The binder covered a helical surface of bacterial phospholipase A2, where small alanines and greasy leucines lay among polar and positively charged side chains. The binder was a 126-residue nanobody, numbered here sequentially rather than by an antibody scheme. All structures were computer models, and every effect on binding was predicted from them rather than measured.

Target sequence: MKMLTLIGATLISMGAVASDKGLADFTTDGCSMFPDGTPEQPTLWQNCCVLHDIAYWQGGSFQQRLQADKALAACVTALGKLDLAKVMFAGVRVGGSPYLPTSYRWGYGWAFPRGYKVVSDIERTQINAKLKHVSHIKILDVTEAVQ

Starting nanobody: QVQLVESGGGLVQAGGSLRLSCAASGRIDSSYAMGWFRQAQGKEREFVATIRWSGGSTYYTNSVKGRFTISRDDATNTVYLQMNSLKPEDTAIYYCAAIRIYGDFDSEDLDDLFYWGQGTQVTVSS

Folding the sequences together gives this model.
Amino acid sequence: MKMLTLIGATLISMGAVASDKGLADFTTDGCSMFPDGTPEQPTLWQNCCVLHDIAYWQGGSFQQRLQADKALAACVTALGKLDLAKVMFAGVRVGGSPYLPTSYRWGYGWAFPRGYKVVSDIERTQINAKLKHVSHIKILDVTEAVQ
Amino acid sequence: QVQLVESGGGLVQAGGSLRLSCAASGRIDSSYAMGWFRQAQGKEREFVATIRWSGGSTYYTNSVKGRFTISRDDATNTVYLQMNSLKPEDTAIYYCAAIRIYGDFDSEDLDDLFYWGQGTQVTVSS
């Protein structure tokens, strides 16, 4: 008695949807609501803002947003712009809420709403893949500053 | 914690030179910039110069460019400010600072970005 092996090809072609619901490409306007530098050095603190935008694009916890905002202030302070650093910090504390659907909100790389959702290991993989393209932007050694 | 000890201040005639030193105790790494601020009597503390611990990039306020040079010695965790062509307007208390660029911050107060030295007086007579 021969056993009939049913080789039913149930081709579940689930289109793997690495979808636009995932992480958007990184974009930055530099210092969105502020100049990027002085007239003499028009990009003097632009890298400070780009580093901050990288953190905002990927999002994370409330504490991680505080770290990013403090790092912005520290970066600008290290360039001798203490008063500007205070103004920028106040601006991003007020304006960077993940609960407002702005283009510069905490977690703006993900679909709104997200809030302070911690970045998962899977999401970290998406972030790292897209950040490979950022390494070609001519910015003062952004990766060295993040370390 | 970082502790900072300045030395090298004093009285000097205009056109003279001084070298300030700032020895840091504790952990200094790529998460810091170090620098100098100054405060003249009756004025706000102002930025003079910084050096990034990683990469060694330097920044100066315009009034000291070409006259002052910041440098560091990684082996001794020491930052120097060479001050040449001193002017009476350079008279101030000079403070060494360590600026935390990255780290675990637990408040919205920006004062926690800084570790400050005790200050050293520089007096430039005309």

At the start, the nanobody's framework and second binding loop (CDR2) rested on target Ala78, Leu79, Gly80 and Leu82. Its long third loop (CDR3) surrounded target Lys70, with backbone hydrogen bonds from Ser107 and Asp109 and a salt bridge from Asp112. Each trial made replacements in the best nanobody so far, the incumbent, and was compared with it.

Trial 1 introduced p.Gly103Val in CDR3 and was expected to reduce affinity greatly. The glycine had only grazed target Gln67, and the variant could not be placed reliably on the target. So faint a contact did not explain the loss, although a branched side chain may have restricted the loop in this sequence background.

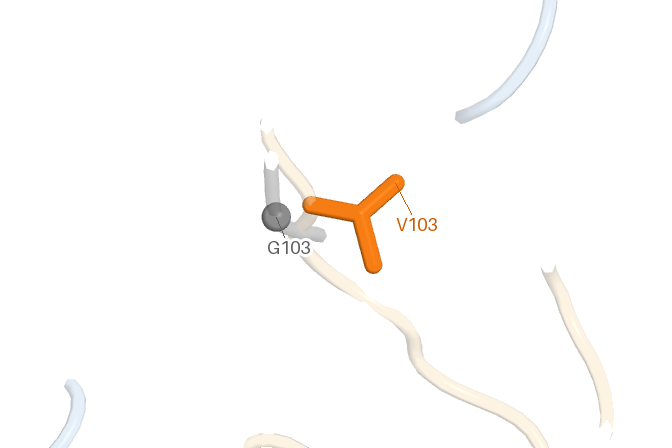
The p.Gly103Val site, with no target residue near enough to draw; close-ups show old side chains in gray, new ones in orange and target residues in blue. The close-ups each come from a single predicted structure, whose polar contacts are dashed; some don't hold up in repeat predictions, and the text doesn't count them.

Trial 2 combined p.Gly55Ser/p.Gly103Ala/p.Asp104Arg/p.Leu110Val, and a large reduction in affinity was expected. Gly55 in CDR2 had no stable partner, and Gly103 and Asp104 only brushed target Gln67, but Leu110 had nestled against target Lys70, Ala73, Lys86 and Phe89. No dependable binding mode emerged. The shorter valine may have underfilled that site, but its effect was not isolated.

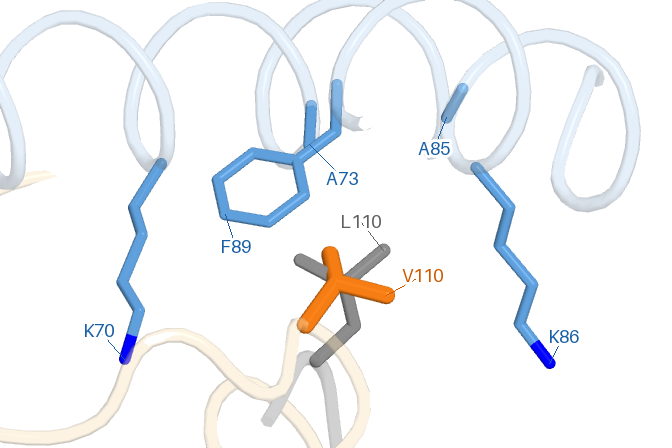
The p.Leu110Val replacement beside target Lys70, Ala73, Lys86 and Phe89.

In trial 3, p.Tyr59Asp/p.Ser107Val/p.Asp109Leu/p.Phe114Asn was expected to reduce affinity. The nanobody sat differently, with CDR2 residue 59 against target Gly80 instead of Leu79. Residues 107 and 109 lost their backbone hydrogen bonds to target Lys70 and lay by Asn128 and Ile54, respectively. Residue 114 exchanged packing against target Thr77 for glancing contacts with Ala71 and Ala74. Losing two aromatic rings plausibly contributed.

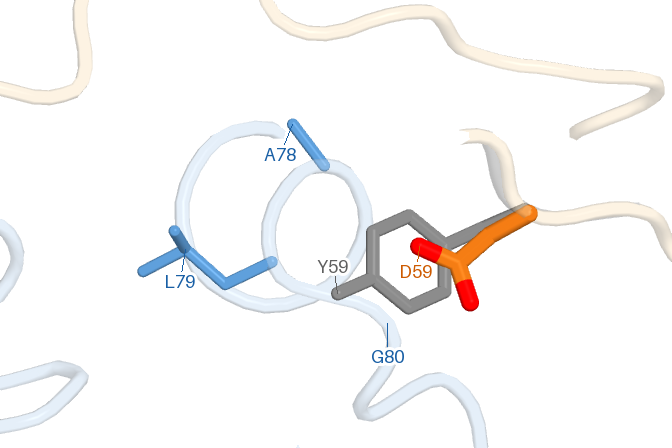
The p.Tyr59Asp replacement near target Ala78, Leu79 and Gly80, with the old binder superimposed on the new pose.

Trial 4 made the CDR3 replacement p.Glu108Asp, which was expected to enhance affinity and gave a new incumbent. Like glutamate, aspartate lay against target Phe89 and formed a salt bridge with Arg93. Elsewhere, binder Phe105 gained target Leu66, while Ile99 lost Thr77. Holding the same charge on a side chain one carbon shorter may have seated the loop better.

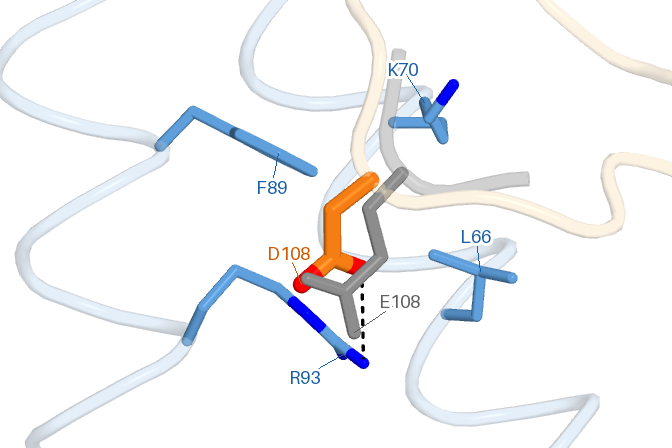
The p.Glu108Asp replacement with target Leu66, Lys70, Phe89 and Arg93.

Trial 5, p.Leu113Met near the end of CDR3, was expected to reduce affinity sharply. Leucine had touched target Lys70, Ala73 and Ala74; methionine kept both alanines but traded Lys70 for Thr77. The flexible, unbranched chain perhaps fitted this arrangement less snugly, though the contact change was small for such a loss.

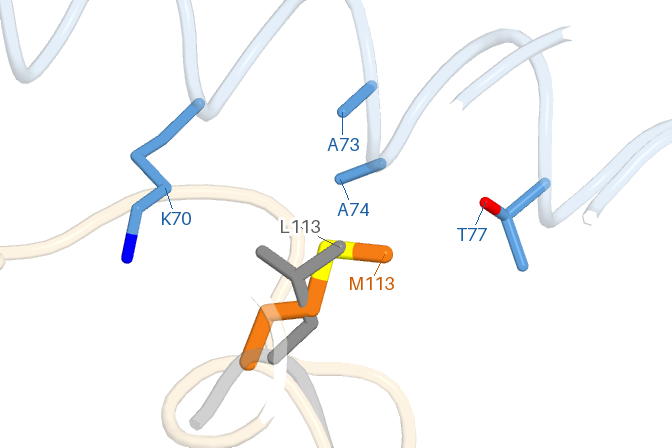
The p.Leu113Met replacement against target Lys70, Ala73, Ala74 and Thr77.

With p.Gly103Leu in trial 6, expected affinity was greatly reduced. Glycine's light touch on target Gln67 gave way to a complex that could not be modelled with confidence. The loop, as then arranged, may have lacked room for leucine.

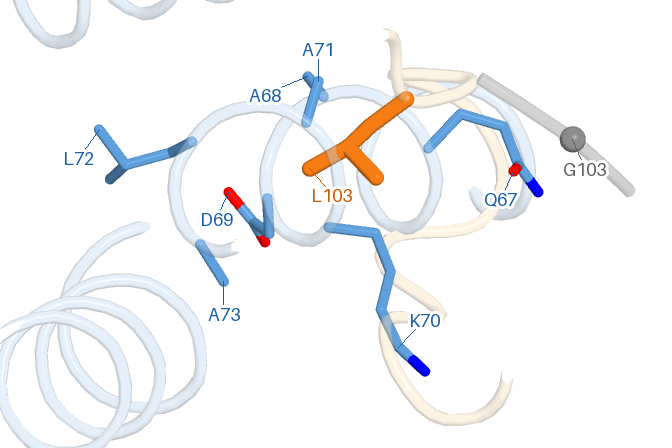
The p.Gly103Leu variant laid onto the earlier pose, beside target Gln67 through Ala73.

Trial 7 repeated p.Gly103Val, now alongside Asp108, and was expected to reduce affinity greatly. Where glycine had skimmed target Gln67, valine again yielded no trustworthy placement. The shorter acid at 108 had evidently not been enough to accommodate it.

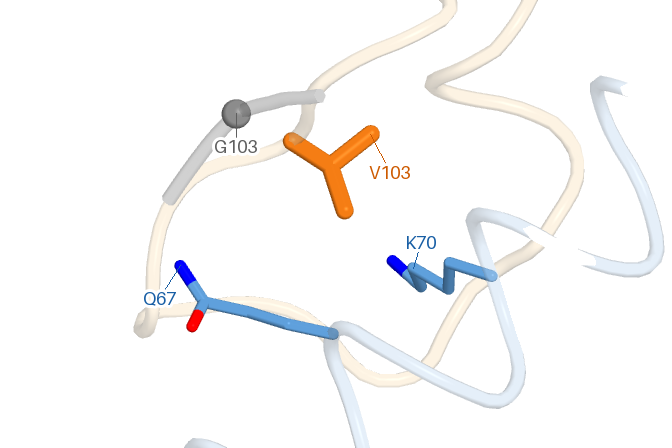
The p.Gly103Val replacement near target Gln67 and Lys70.

For p.Leu113His in trial 8, a steep reduction in affinity was expected. Leucine's contacts with target Lys70, Ala73 and Ala74 had no reliable counterpart, because the variant's position was uncertain. A rigid, polar ring probably suited the alanine methyl groups and lysine's hydrocarbon stem poorly.

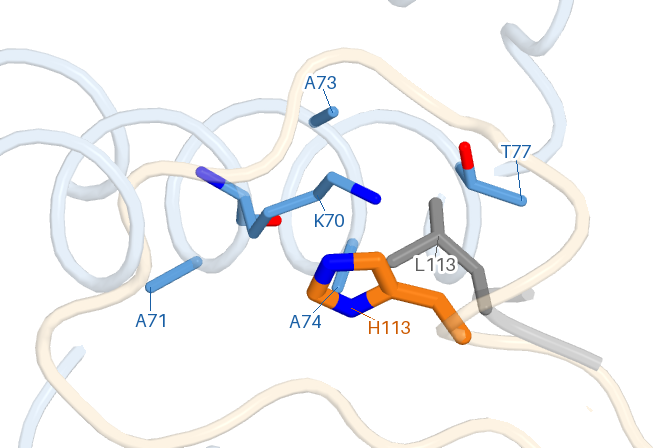
The p.Leu113His variant laid onto the earlier pose, near target Lys70, Ala73 and Ala74.

Trial 9 changed all three loops with p.Ser30Ala/p.Ser54Gly/p.Arg100Lys/p.Tyr102Arg and was expected to reduce affinity. The serines' faint contacts with target Gln147 and Glu144 disappeared, while residue 100 still grazed Ala74. Tyr102 had leaned on target Ala71 and Val146, but arginine found no lasting partner. Binder Ile99 and Phe105 also lost target Ala74 and Leu66, respectively. The missing aromatic ring was a plausible but unproven cause.

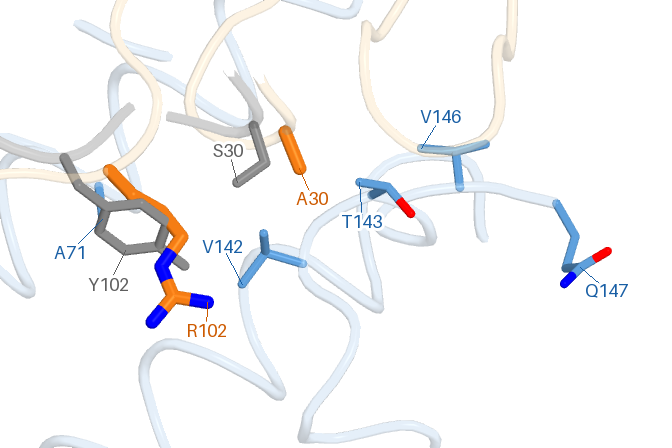
The p.Ser30Ala/p.Tyr102Arg replacements with target Ala71, Val146 and Gln147.

Trial 10 placed p.Ser107Asp in CDR3 and was expected to reduce affinity severely. Serine's backbone had hydrogen-bonded to target Lys70, and the variant had no convincing bound position. An acid near lysine might seem attractive, but this loop was already rich in aspartates, and another charge may have distorted it.

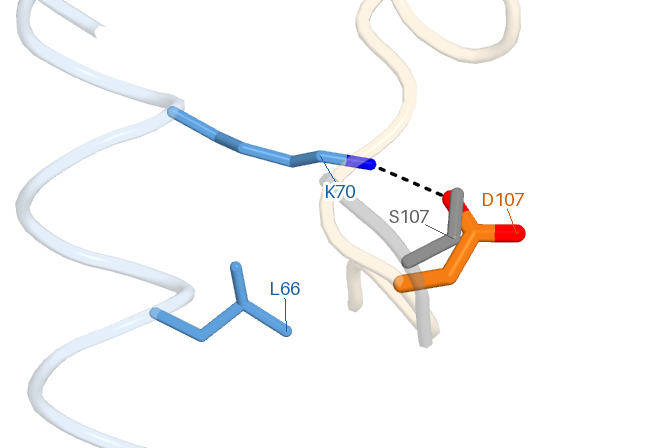
The p.Ser107Asp replacement near target Leu66 and Lys70.

In trial 11, p.Asp108Met was expected to reduce affinity by a wide margin. Aspartate had engaged target Phe89 and Arg93, whereas the variant could not be positioned reliably. Methionine can pack against a ring but cannot form a salt bridge, which suggested that the charge shared by aspartate and glutamate mattered here.

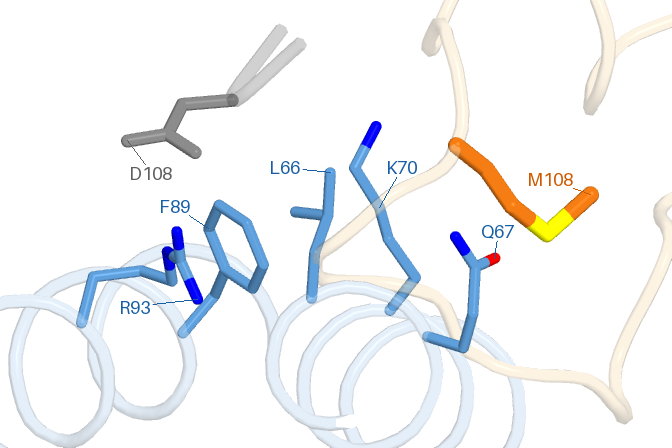
The p.Asp108Met variant laid onto the earlier pose, near target Lys70, Phe89 and Arg93.

Trial 12 brought together p.Ser54Leu/p.Ile101Glu/p.Phe105Glu/p.Leu113Ile, with a large expected reduction in affinity. Ser54 and Ile101 had made only marginal contacts, but Phe105 had covered target Leu66, Gln67 and Lys70, and Leu113 had covered Lys70, Ala73 and Ala74. No credible complex resulted. Exchanging two hydrophobic residues for acids in an already acidic loop may have been costly, though no single replacement could be blamed.

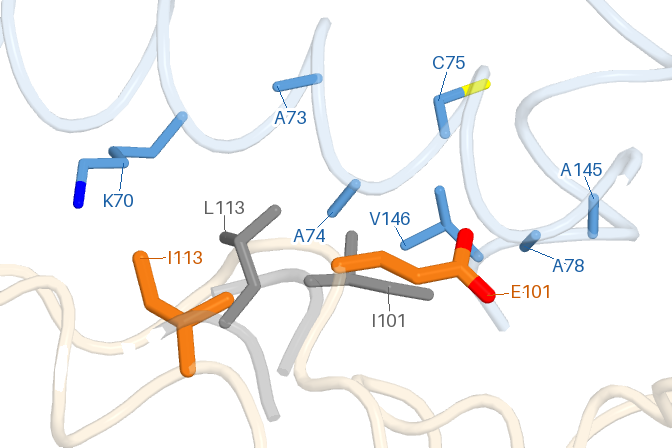
The p.Ile101Glu/p.Leu113Ile replacements laid onto the earlier pose, near target Lys70, Ala73, Ala74 and Cys75.

Trial 13 tested p.Ser107Glu, and affinity was expected to be much reduced. The model gave no secure placement in which to look for the former backbone bond to target Lys70. Both acids had now fared alike, implicating charge or bulk beyond that of serine.

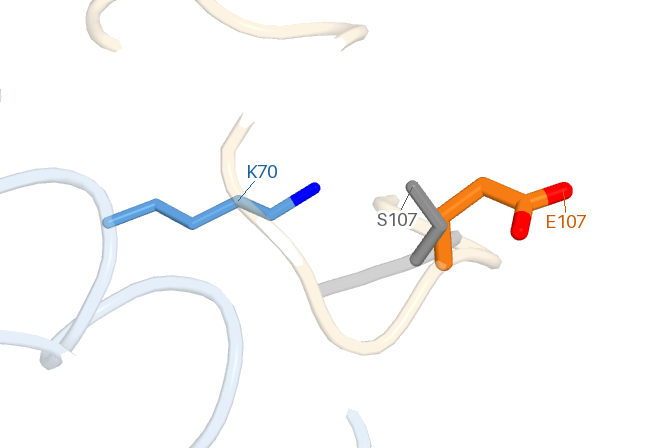
The p.Ser107Glu replacement beside target Lys70.

In trial 14, p.Ser31Arg/p.Arg52Phe/p.Arg100Lys/p.Leu113Met was expected to enhance affinity, and all four replacements entered the incumbent. In CDR2, Arg52 had lacked a steady partner, whereas phenylalanine settled against target Ala78 and Leu79. Residue 31 in CDR1 stayed unengaged, Lys100 still grazed target Ala74, and Met113 kept Ala73 and Ala74 but lost Lys70. Binder Tyr59 gained target Leu44 and Ile101 gained Ala71, while Phe105 lost Leu66. The new aromatic packing may have offset a methionine that was unfavorable alone, but Phe52 was never tested separately.

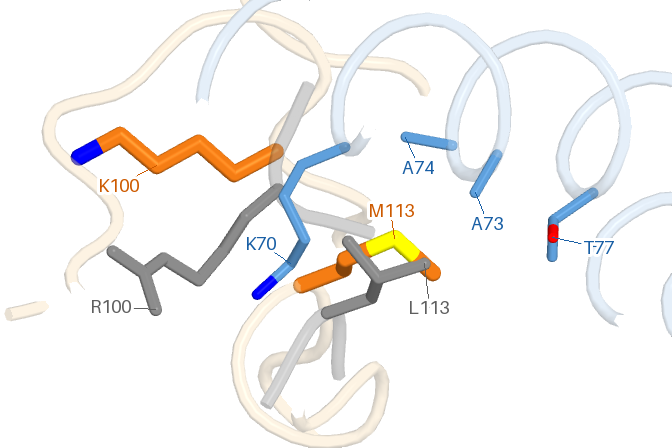
The p.Arg100Lys/p.Leu113Met replacements with target Lys70, Ala73, Ala74 and Thr77.

Trial 15, p.Gly55Asp/p.Tyr102Ser/p.Met113Leu/p.Phe114Tyr, was expected to reduce affinity greatly. Asp55 brushed target Lys138, Leu113 regained Lys70, and Tyr114 added a hydrogen bond to its contact with Thr77. Binder Phe37 and Phe105 also gained target Leu82 and Gln67. However, Ser102 merely skimmed target Val142 where tyrosine had covered Ala71 and Val146, Ile101 lost Ala71, and Asp108 lost both Phe89 and the Arg93 salt bridge. These losses apparently outweighed the added contacts.

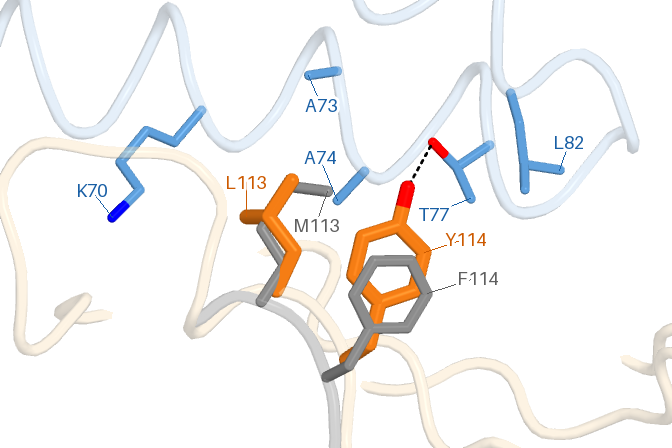
The p.Met113Leu/p.Phe114Tyr replacements near target Lys70, Ala74, Thr77 and Leu82.

For the CDR3 replacement p.Phe105Met in trial 16, a large reduction in affinity was expected. Methionine retained contact with target Lys70 and added a backbone hydrogen bond to Gln63, and binder Ser54 reached target Asp141. Yet Ile101 lost target Ala71 and Asp108 lost Phe89, suggesting that the rigid ring had helped to brace its neighbors.

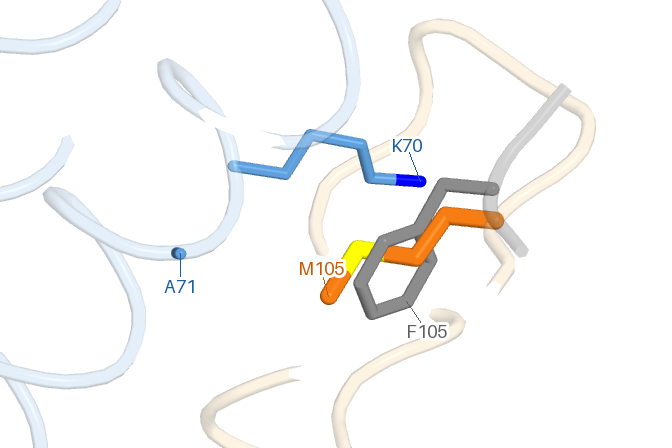
The p.Phe105Met replacement beside target Lys70 and Ala71.

Trial 17 applied p.Gly103Val to the incumbent from trial 14. It was expected to enhance affinity and was kept. Valine lightly touched target Ala71 as well as glycine's partner Gln67, and the nanobody shifted. Binder Phe37 gained target Thr77, Ser54 gained Asp141, Ile101 moved from Ala71 and Ala74 to Cys75, and Tyr102 left Ala71. The benefit probably came from this reseating, which the replacements of trial 14 seemed to have made possible.

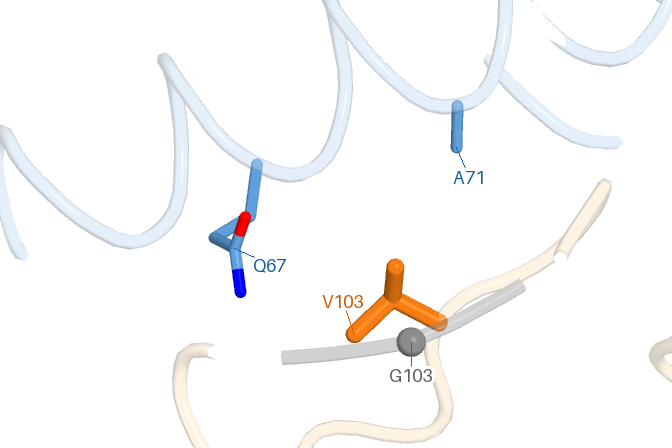
The p.Gly103Val replacement near target Gln67 and Ala71, with the old binder superimposed on the new pose.

The best design overall thus carried p.Ser31Arg/p.Arg52Phe/p.Arg100Lys/p.Gly103Val/p.Glu108Asp/p.Leu113Met, a combination expected to enhance affinity greatly over the start.

Final nanobody: QVQLVESGGGLVQAGGSLRLSCAASGRIDSRYAMGWFRQAQGKEREFVATIFWSGGSTYYTNSVKGRFTISRDDATNTVYLQMNSLKPEDTAIYYCAAIKIYVDFDSDDLDDMFYWGQGTQVTVSS

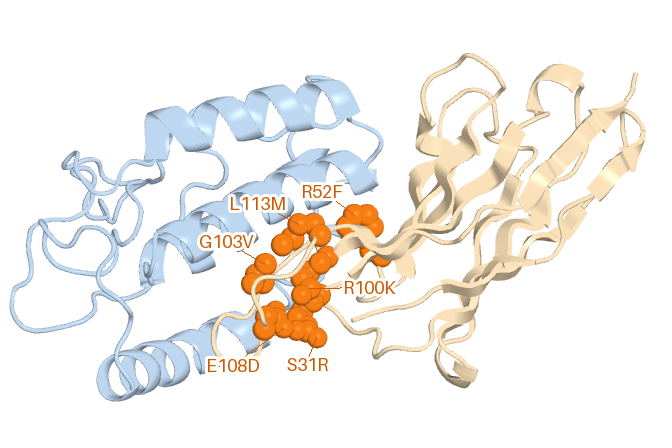
The whole final complex, with the target in pale blue, the binder in pale orange and side chains that differ from the start as orange spheres.

The predictions favored broad hydrophobic cover of the target's helical face. In the final model, binder Phe47, Phe52 and Tyr59 gathered around target Leu79, and Thr50 hydrogen-bonded to the backbone of Ala78. Nonpolar Phe37, Ile99, Ile101, Met113 and Phe114 lined the target from Lys70 to Ala78. Aromatic rings appeared preferable at binder positions 102 and 105, which finally met target Leu51, Ile54 and Leu140, and Ala55, Gln64 and Trp106, respectively. Hydrogen bonds joined binder Ser57, Asp106 and Asp111 to target Thr143, Asn128 and Gln67.

Before the final shift, the predictions also favored serine at binder position 107 and a short acid at 108, although neither was among the main contacts afterwards. They argued against acids at 107, histidine at 113 and removal of the interface's aromatic rings. Valine at 103 and methionine at 113 belonged in a favored design only in company with other replacements, so each needed judging in the sequence that would carry it.